Researcher: What is the target, and where does the binder sit?

Modeller: It is a bacterial fructose-6-phosphate aldolase. The site is a strand with neighbouring loops and helices, where a 94-residue minibinder lays its first strand and first helix. All structures and outcomes here are computed predictions, untested by experiment.

Researcher: The target sequence is: MVNVTLCFSAGQALLAAKAGAAFISPFVGRLDDICLDGLDLIADICTIYNNYEFKTEVLVASVRNPVHIIESAKMGADVATCPPNVIRQLYKHPLTDKGLAAFVEDWKNTGQSIL

The starting binder is: GLLRQRLVVLRAFDLIDDLEADYGLDGPPVLEIRFAPGDRSVPERYTFDFAVRGIRFIITIELSGSWLLEAYPAPSASPADRAALVARARRALN

Modelled complex:
């Protein structure tokens, strides 16, 4: 089992998957720190992996906010890792039987971040 | 269901906060969220990974709300601490 971590480019992800990596860990927040859109990397990796039908799982790392989690899930990532504090506030309120990700997405899509 | 899962997740948050306040954690906790293969908007599983007083705890919470608690003591960890903390964690998650 091989986990390729500290991924910052789609080229790295492609080569890792061809080499049989079980996981790829793109670092979204680190890219944002240097004024690149880290979520664009997630979208690219998920697109490439789907096109080649690679079995390598996408484990999103360096997550800084719920938007990273929600958008990565929508793009087809398999896992996100974060400090618990990143999504703690979203769990303080009652939810209907709708999924947590749907609740978080509804919050984002309505612009109700003025909380 | 998602409601039961959320309740257990909130209890895990409270447990970690209480342990941080009472003892301090042995480093930052990590949360892993696995998305359901058929619907990425569904959080199929939450995994909390944290350590306190030399004991690493893994709490896995499934979509149903079912949970599993694992405790891995370091060689220097107190068996009494492990027993007490495991019991406390089980009470908190129920």
């Amino acid at each position: 089992m091989v986990n390729v971590t500290l991924c910052f480019s789609a080229g790295q992800a492609l080569l890792a998957a061809k080499a049989g990596a079980a996981f790829i860990s793109p670092f979204v927040g680190r890219l944002d720190d240097i004024c690149l859109d880290g979520l664009d990397l997630i979208a690219d990796i998920c697109t490439i992996y789907n096109n080649y039908e690679f079995k390598t799982e996408v484990l999103v790392a360096s997550v800084r906010n719920p938007v990273h989690i929600i958008e990565s899930a929508k793009m087809g990532a398999d896992v996100a890792t974060c400090p618990p504090n990143v999504i703690r506030q979203l769990y303080k309120h009652p939810l209907t039987d709708k999924g947590l990700a749907a609740f978080v997405e509804d919050w984002k899509n309505t612009g109700q971040s003025i909380l | 269901g998602l409601l039961r899962q959320r309740l257990v997740v909130l209890r895990a948050f409270d447990l970690i906060d209480d342990l941080e306040a009472d003892y301090g954690l042995d480093g930052p906790p990590v949360l892993e969220i696995r998305f359901a293969p058929g619907d990425r908007s569904v959080p199929e599983r939450y995994t909390f990974d944290f350590a306190v007083r030399g004991i690493r705890f893994i709490i896995t919470i499934e979509l149903s709300g079912s949970w599993l608690l694992e405790a891995y003591p370091a060689p220097s960890a107190s068996p009494a601490d492990r027993a007490a903390l495991v019991a406390r964690a089980r009470r908190a998650l129920n």

Does V9W+F35Y damage the interface?

Modeller: Yes, binding likely suffers badly. On the binder's helix, Trp9 adds target Ile87 to valine's contact with Tyr91. On its strand, Tyr35 gains a hydrogen bond to the target's Ile69 backbone. But the binder shifts, and its Phe13 and Tyr46 lose target Tyr91. Added bulk may be responsible, though neither mutation can be singled out.

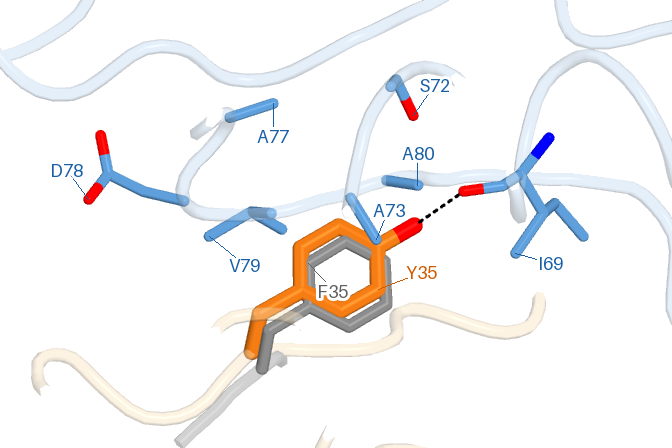
F35Y near target Ile69, Ala73 and Ala80, with the old side chain gray, the new one orange and target residues blue. Each close-up shows one of several predicted models, with close polar atoms joined by dashes; only those that persist from model to model count as bonds in the text.

Researcher: Would the R6L mutant bind less well than the start?

Modeller: Yes, it is predicted to. The binder's helical Arg6 hydrogen-bonds to the backbone of target Tyr91, His93 and Pro94. Leucine offers only nonpolar contact with target Tyr91 and Leu100, and the binder moves, suggesting that a long, charged side chain fits better.

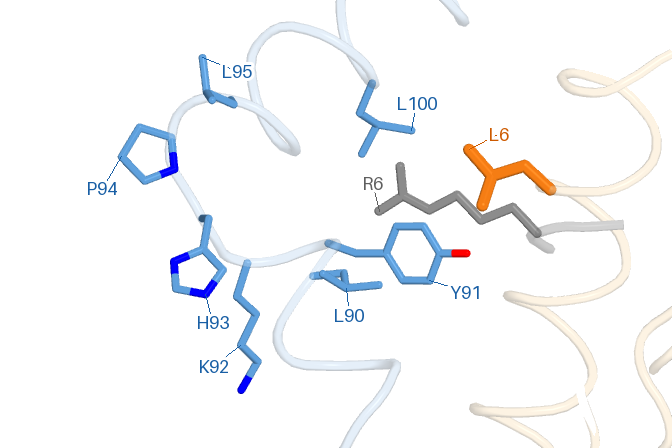
R6L beside target Tyr91, His93, Pro94 and Leu100.

Researcher: In what direction, if any, would L2D move binding?

Modeller: Predicted binding stays put. Binder Leu2, at the start of the helix, rests against target Asp97, Lys98 and Gly99. Aspartate finds no lasting partner, so those contacts seem dispensable.

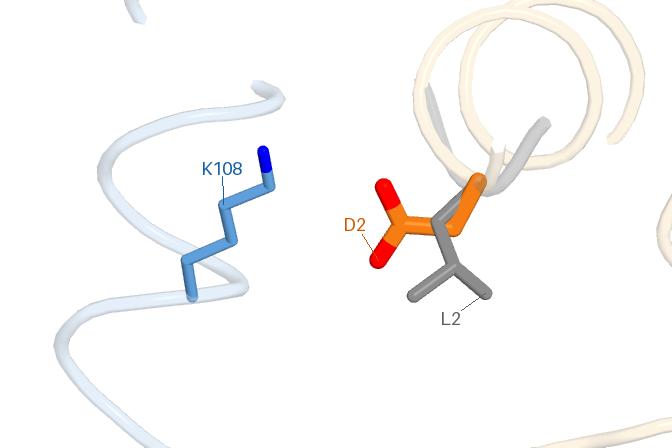
L2D near target Lys108, with the old binder overlaid on the new pose.

Researcher: Which way does F35L shift affinity?

Modeller: Downward; affinity likely drops. Leucine keeps the backbone pairing with target Asp78 but loses Ile69, Val79 and Ala80. It is probably too small to cover this hydrophobic patch as the ring does.

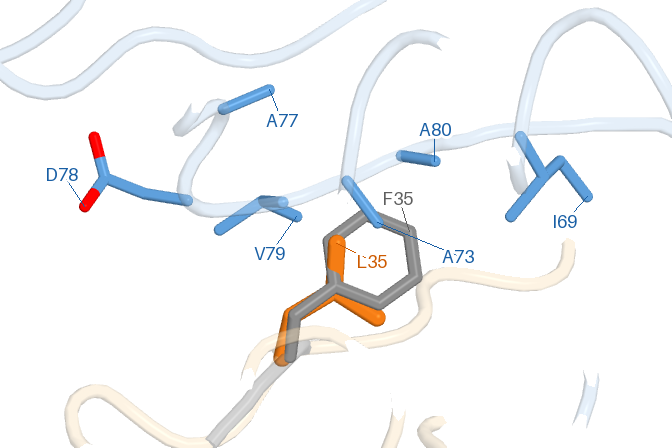
F35L among target Ile69, Ala73, Val79 and Ala80.

Researcher: What is the net effect of R6K+R34K?

Modeller: Essentially none is predicted. On the binder's strand, Lys34 keeps the salt bridge to target Glu57 but loses Val79. The pose shifts, and binder Lys6 trades arginine's contacts for target Trp107. Since leucine fares worse there, charge may matter more than those particular hydrogen bonds.

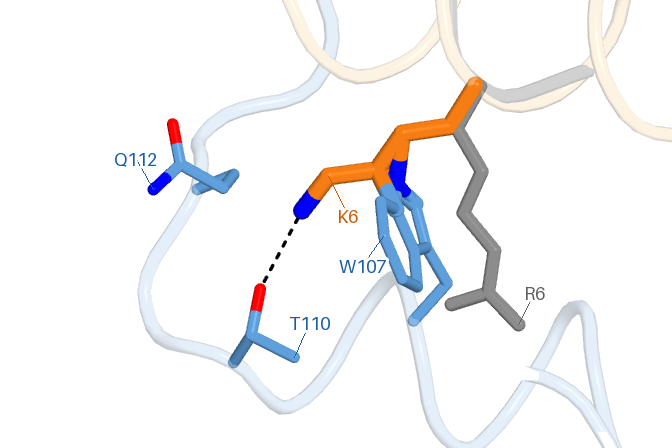
R6K near target Trp107, with the old binder overlaid on the new pose.

Researcher: Does F13Y+R40N harm the interface?

Modeller: Yes, binding likely suffers. From a binder loop, Arg40 hydrogen-bonds to the backbone of target Gly76 and Ala77 and forms a salt bridge with Asp78. Short, neutral asparagine retains only target Ala73. Meanwhile, binder Tyr13 loses phenylalanine's contacts with target Ile87 and Tyr91, so either mutation could contribute.

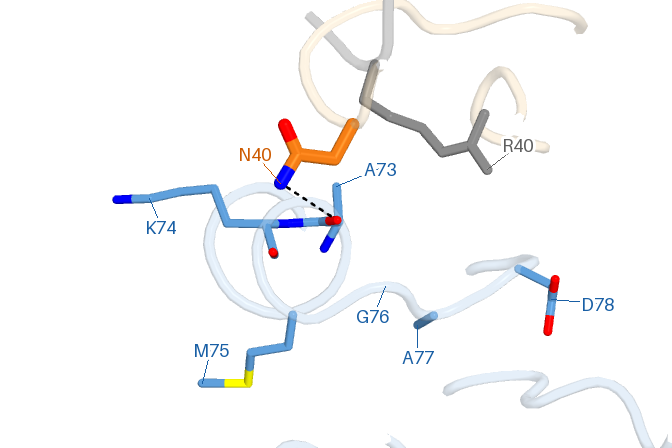
R40N beside target Ala73, Gly76, Ala77 and Asp78.

Researcher: Would L3A+F13L bind less well than the start?

Modeller: No, it is predicted to bind better, and becomes the best design so far. In the binder's helix, Leu3 only grazes target Asp97, whereas Ala3 makes a backbone hydrogen bond to target Asp106. Binder Leu13 gives up target Tyr91, keeps Pro84, Ile87 and Arg88, and adds a backbone hydrogen bond to that arginine. Binder Asp14 gains a salt bridge to it too. Smaller side chains may let the helix settle, but neither mutation is isolated.

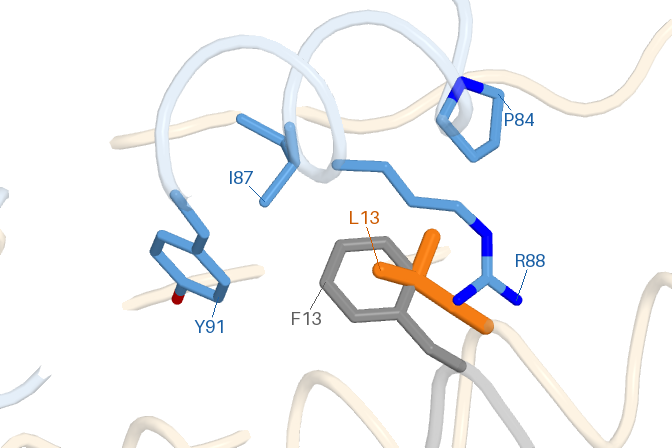
F13L facing target Pro84, Ile87, Arg88 and Tyr91.

Researcher: Building on that, where would S41V move binding?

Modeller: It is expected to stay level. In the binder's loop, serine skims target Gly99 and Ala102, and valine only brushes target Ile70, Ala73, Lys74 and Gly99.

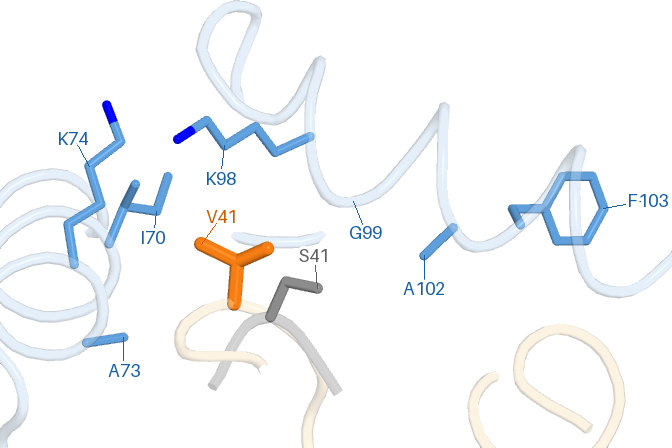
S41V near target Ile70, Ala73, Lys74 and Gly99.

Researcher: Which way does L7I+S41I shift affinity?

Modeller: Neither; affinity is likely unchanged. Binder helix position 7 has no stable target contact either way. Binder Ile41 reaches target Ile70, perhaps offset by losses elsewhere, including binder Pro29 against target Pro84.

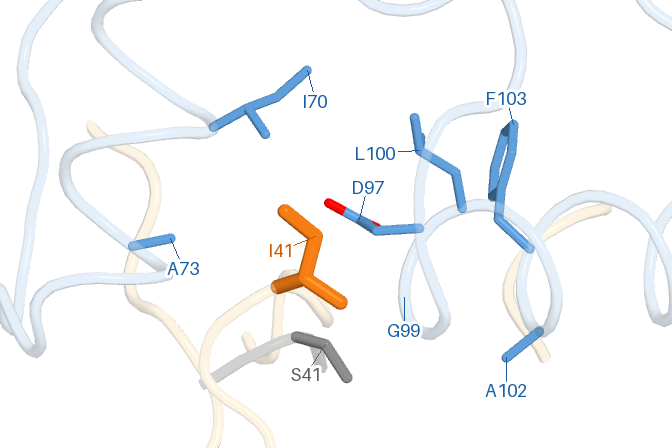
S41I near target Ile70, Gly99 and Ala102.

Researcher: What is the net effect of L31G?

Modeller: A predicted gain in binding, so it joins L3A+F13L in the best design so far. Glycine keeps this strand position's backbone pairing with target Cys82 while shedding leucine's side-chain contacts with Cys82 and Ile87. Binder Phe48 now reaches target Ile87, and binder Ser41 meets target Leu100. Removing the side chain may make room for better packing around it.

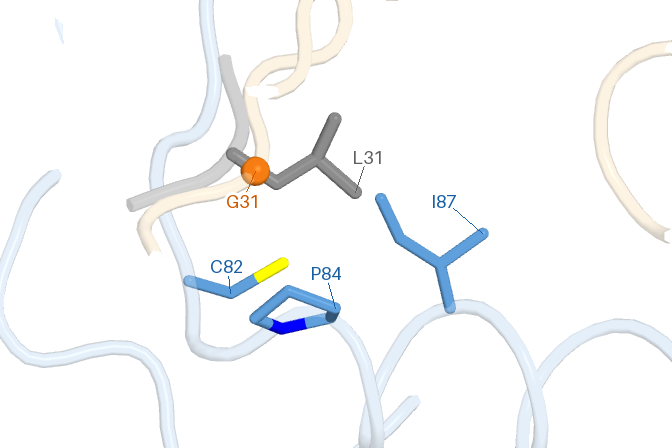
L31G beside target Cys82, Pro84 and Ile87.

Researcher: Does adding I33Y damage that interface?

Modeller: Yes, binding likely suffers. This binder strand position keeps target Ile69 and its backbone pairing with Ala80, but exchanges Ile87 for Leu90. Binder Ser41 also loses target Leu100. Compact isoleucine may suit this hydrophobic space better than a long ring with a polar tip.

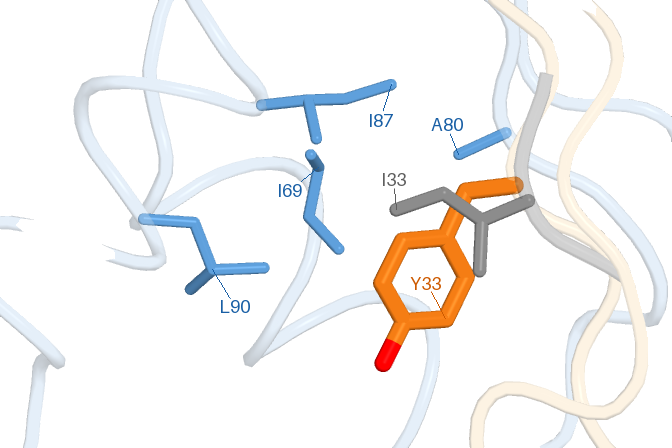
I33Y among target Ile69, Ala80, Ile87 and Leu90.

Researcher: Would F35K bind less well than the best design so far?

Modeller: Yes, far less well, by prediction. Lysine preserves the backbone pairing but loses target Ile69, Val79, Ala80 and Leu100, while binder Arg40 loses target Ala73 and Gly76. A charge probably sits poorly on this nonpolar patch.

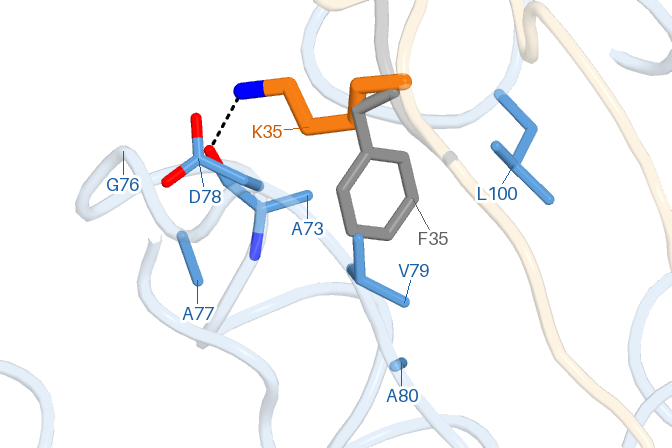
F35K near target Ala73, Asp78, Val79 and Leu100.

Researcher: In what direction would L13M+V30I move binding?

Modeller: Modelled binding stays about the same. Binder Met13 adds target Ile87 and Tyr91 without evident benefit. On the binder's strand, position 30 only grazes target Cys82 and Pro84 with either side chain.

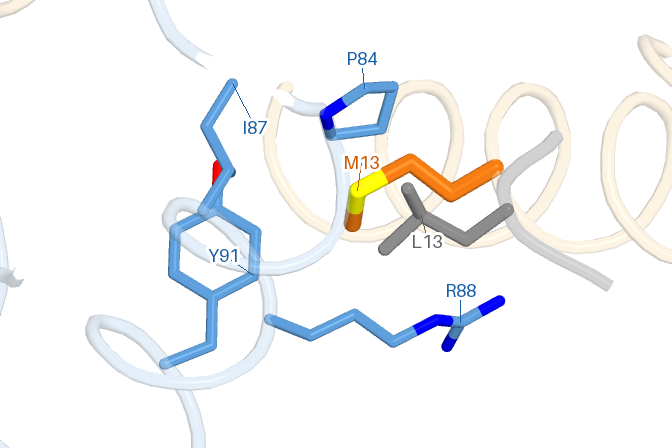
L13M facing target Pro84, Ile87, Arg88 and Tyr91.

Researcher: How does P29E+R34P shift affinity?

Modeller: Downward; it likely drops sharply. In a binder loop, Glu29 still meets target Pro84, but binder Pro34 loses the salt bridge to target Glu57 and most contact with Val79. Proline also lacks a backbone NH and tends to distort strands. That is a plausible cause, though Glu29 may contribute.

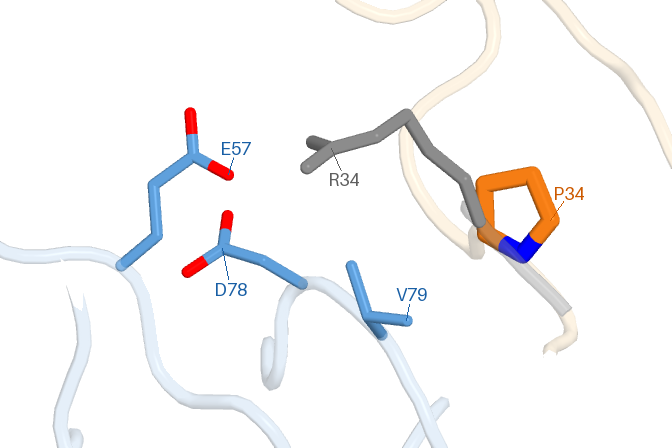
R34P near target Glu57, Asp78 and Val79.

Researcher: What is the net effect of D14Y+G31H?

Modeller: A large predicted loss in binding. Tyr14 on the binder's helix forfeits the salt bridge to target Arg88. Binder His31 keeps its pairing with target Cys82 and adds Pro84, but the pose shifts, and binder Pro29 and Glu32 lose target Pro84 and Thr81, respectively. Lost charge, crowding or both could explain it.

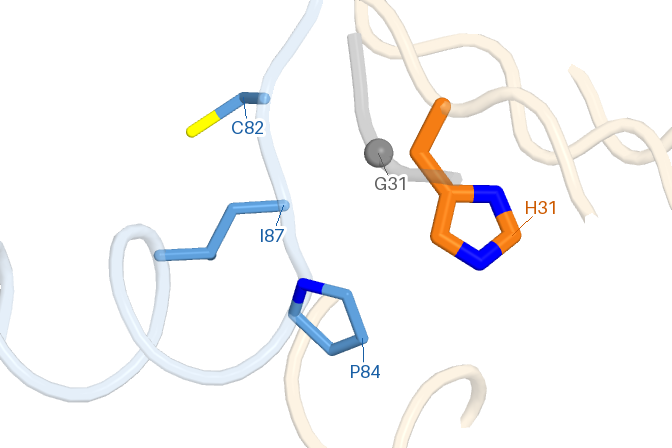
G31H beside target Cys82, Pro84 and Ile87.

Researcher: Does G31A hurt the interface?

Modeller: No, binding likely holds. Alanine keeps the backbone pairing with target Cys82 and touches Pro84 and Ile87. A methyl group seems to fit but brings no clear advantage, so glycine stays.

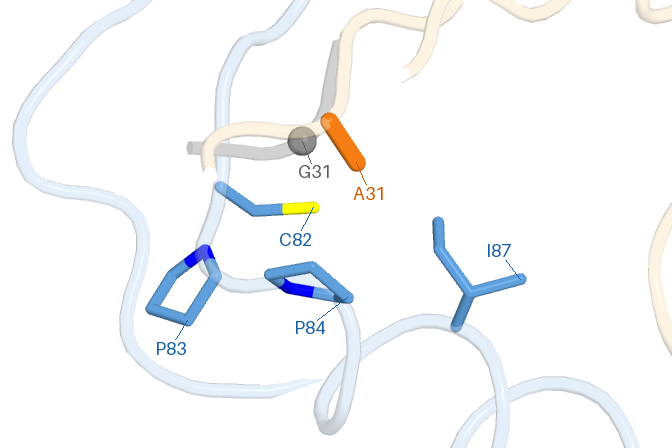
G31A beside target Cys82, Pro83, Pro84 and Ile87.

Researcher: Which design is best overall?

Modeller: The L3A+F13L+L31G mutant, predicted to bind far better than the start, with a confidently modelled interface: GLARQRLVVLRALDLIDDLEADYGLDGPPVGEIRFAPGDRSVPERYTFDFAVRGIRFIITIELSGSWLLEAYPAPSASPADRAALVARARRALN

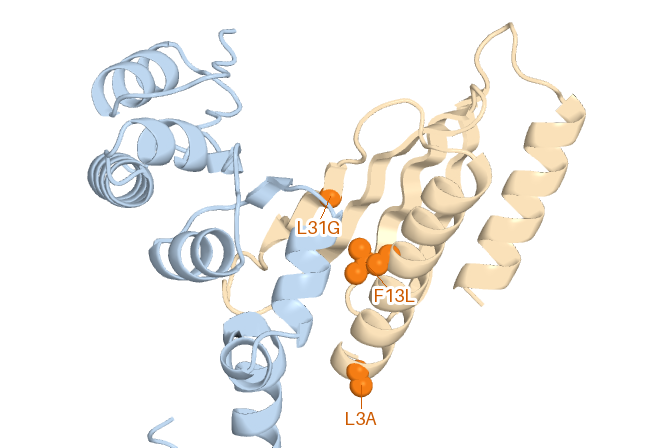
The final complex, with the target pale blue, the binder pale orange and the side chains changed by L3A+F13L+L31G as orange spheres.

Researcher: What does this target want from a binder?

Modeller: The predictions favor a strand whose positions 31, 33 and 35 pair with the backbone of target Cys82, Ala80 and Asp78. They prefer glycine or alanine at 31, isoleucine at 33 and phenylalanine at 35. Alongside, they favor a positive residue at binder position 34 facing target Glu57, and binder Arg40 reaching target Asp78.

On the binder's helix, they favor arginine or lysine at 6, leucine or methionine at 13, and acidic residues at 14 and 17 beside target Arg88. Binder Val9, Leu10 and Tyr46 surround target Tyr91, while binder positions 2 and 41 appear tolerant.

They argue against leucine at binder position 6, tyrosine at 33, and a smaller or charged residue at 35. Bulk at 9 or 31, proline at 34 and tyrosine at 35 also look risky, although that evidence comes mostly from paired mutations.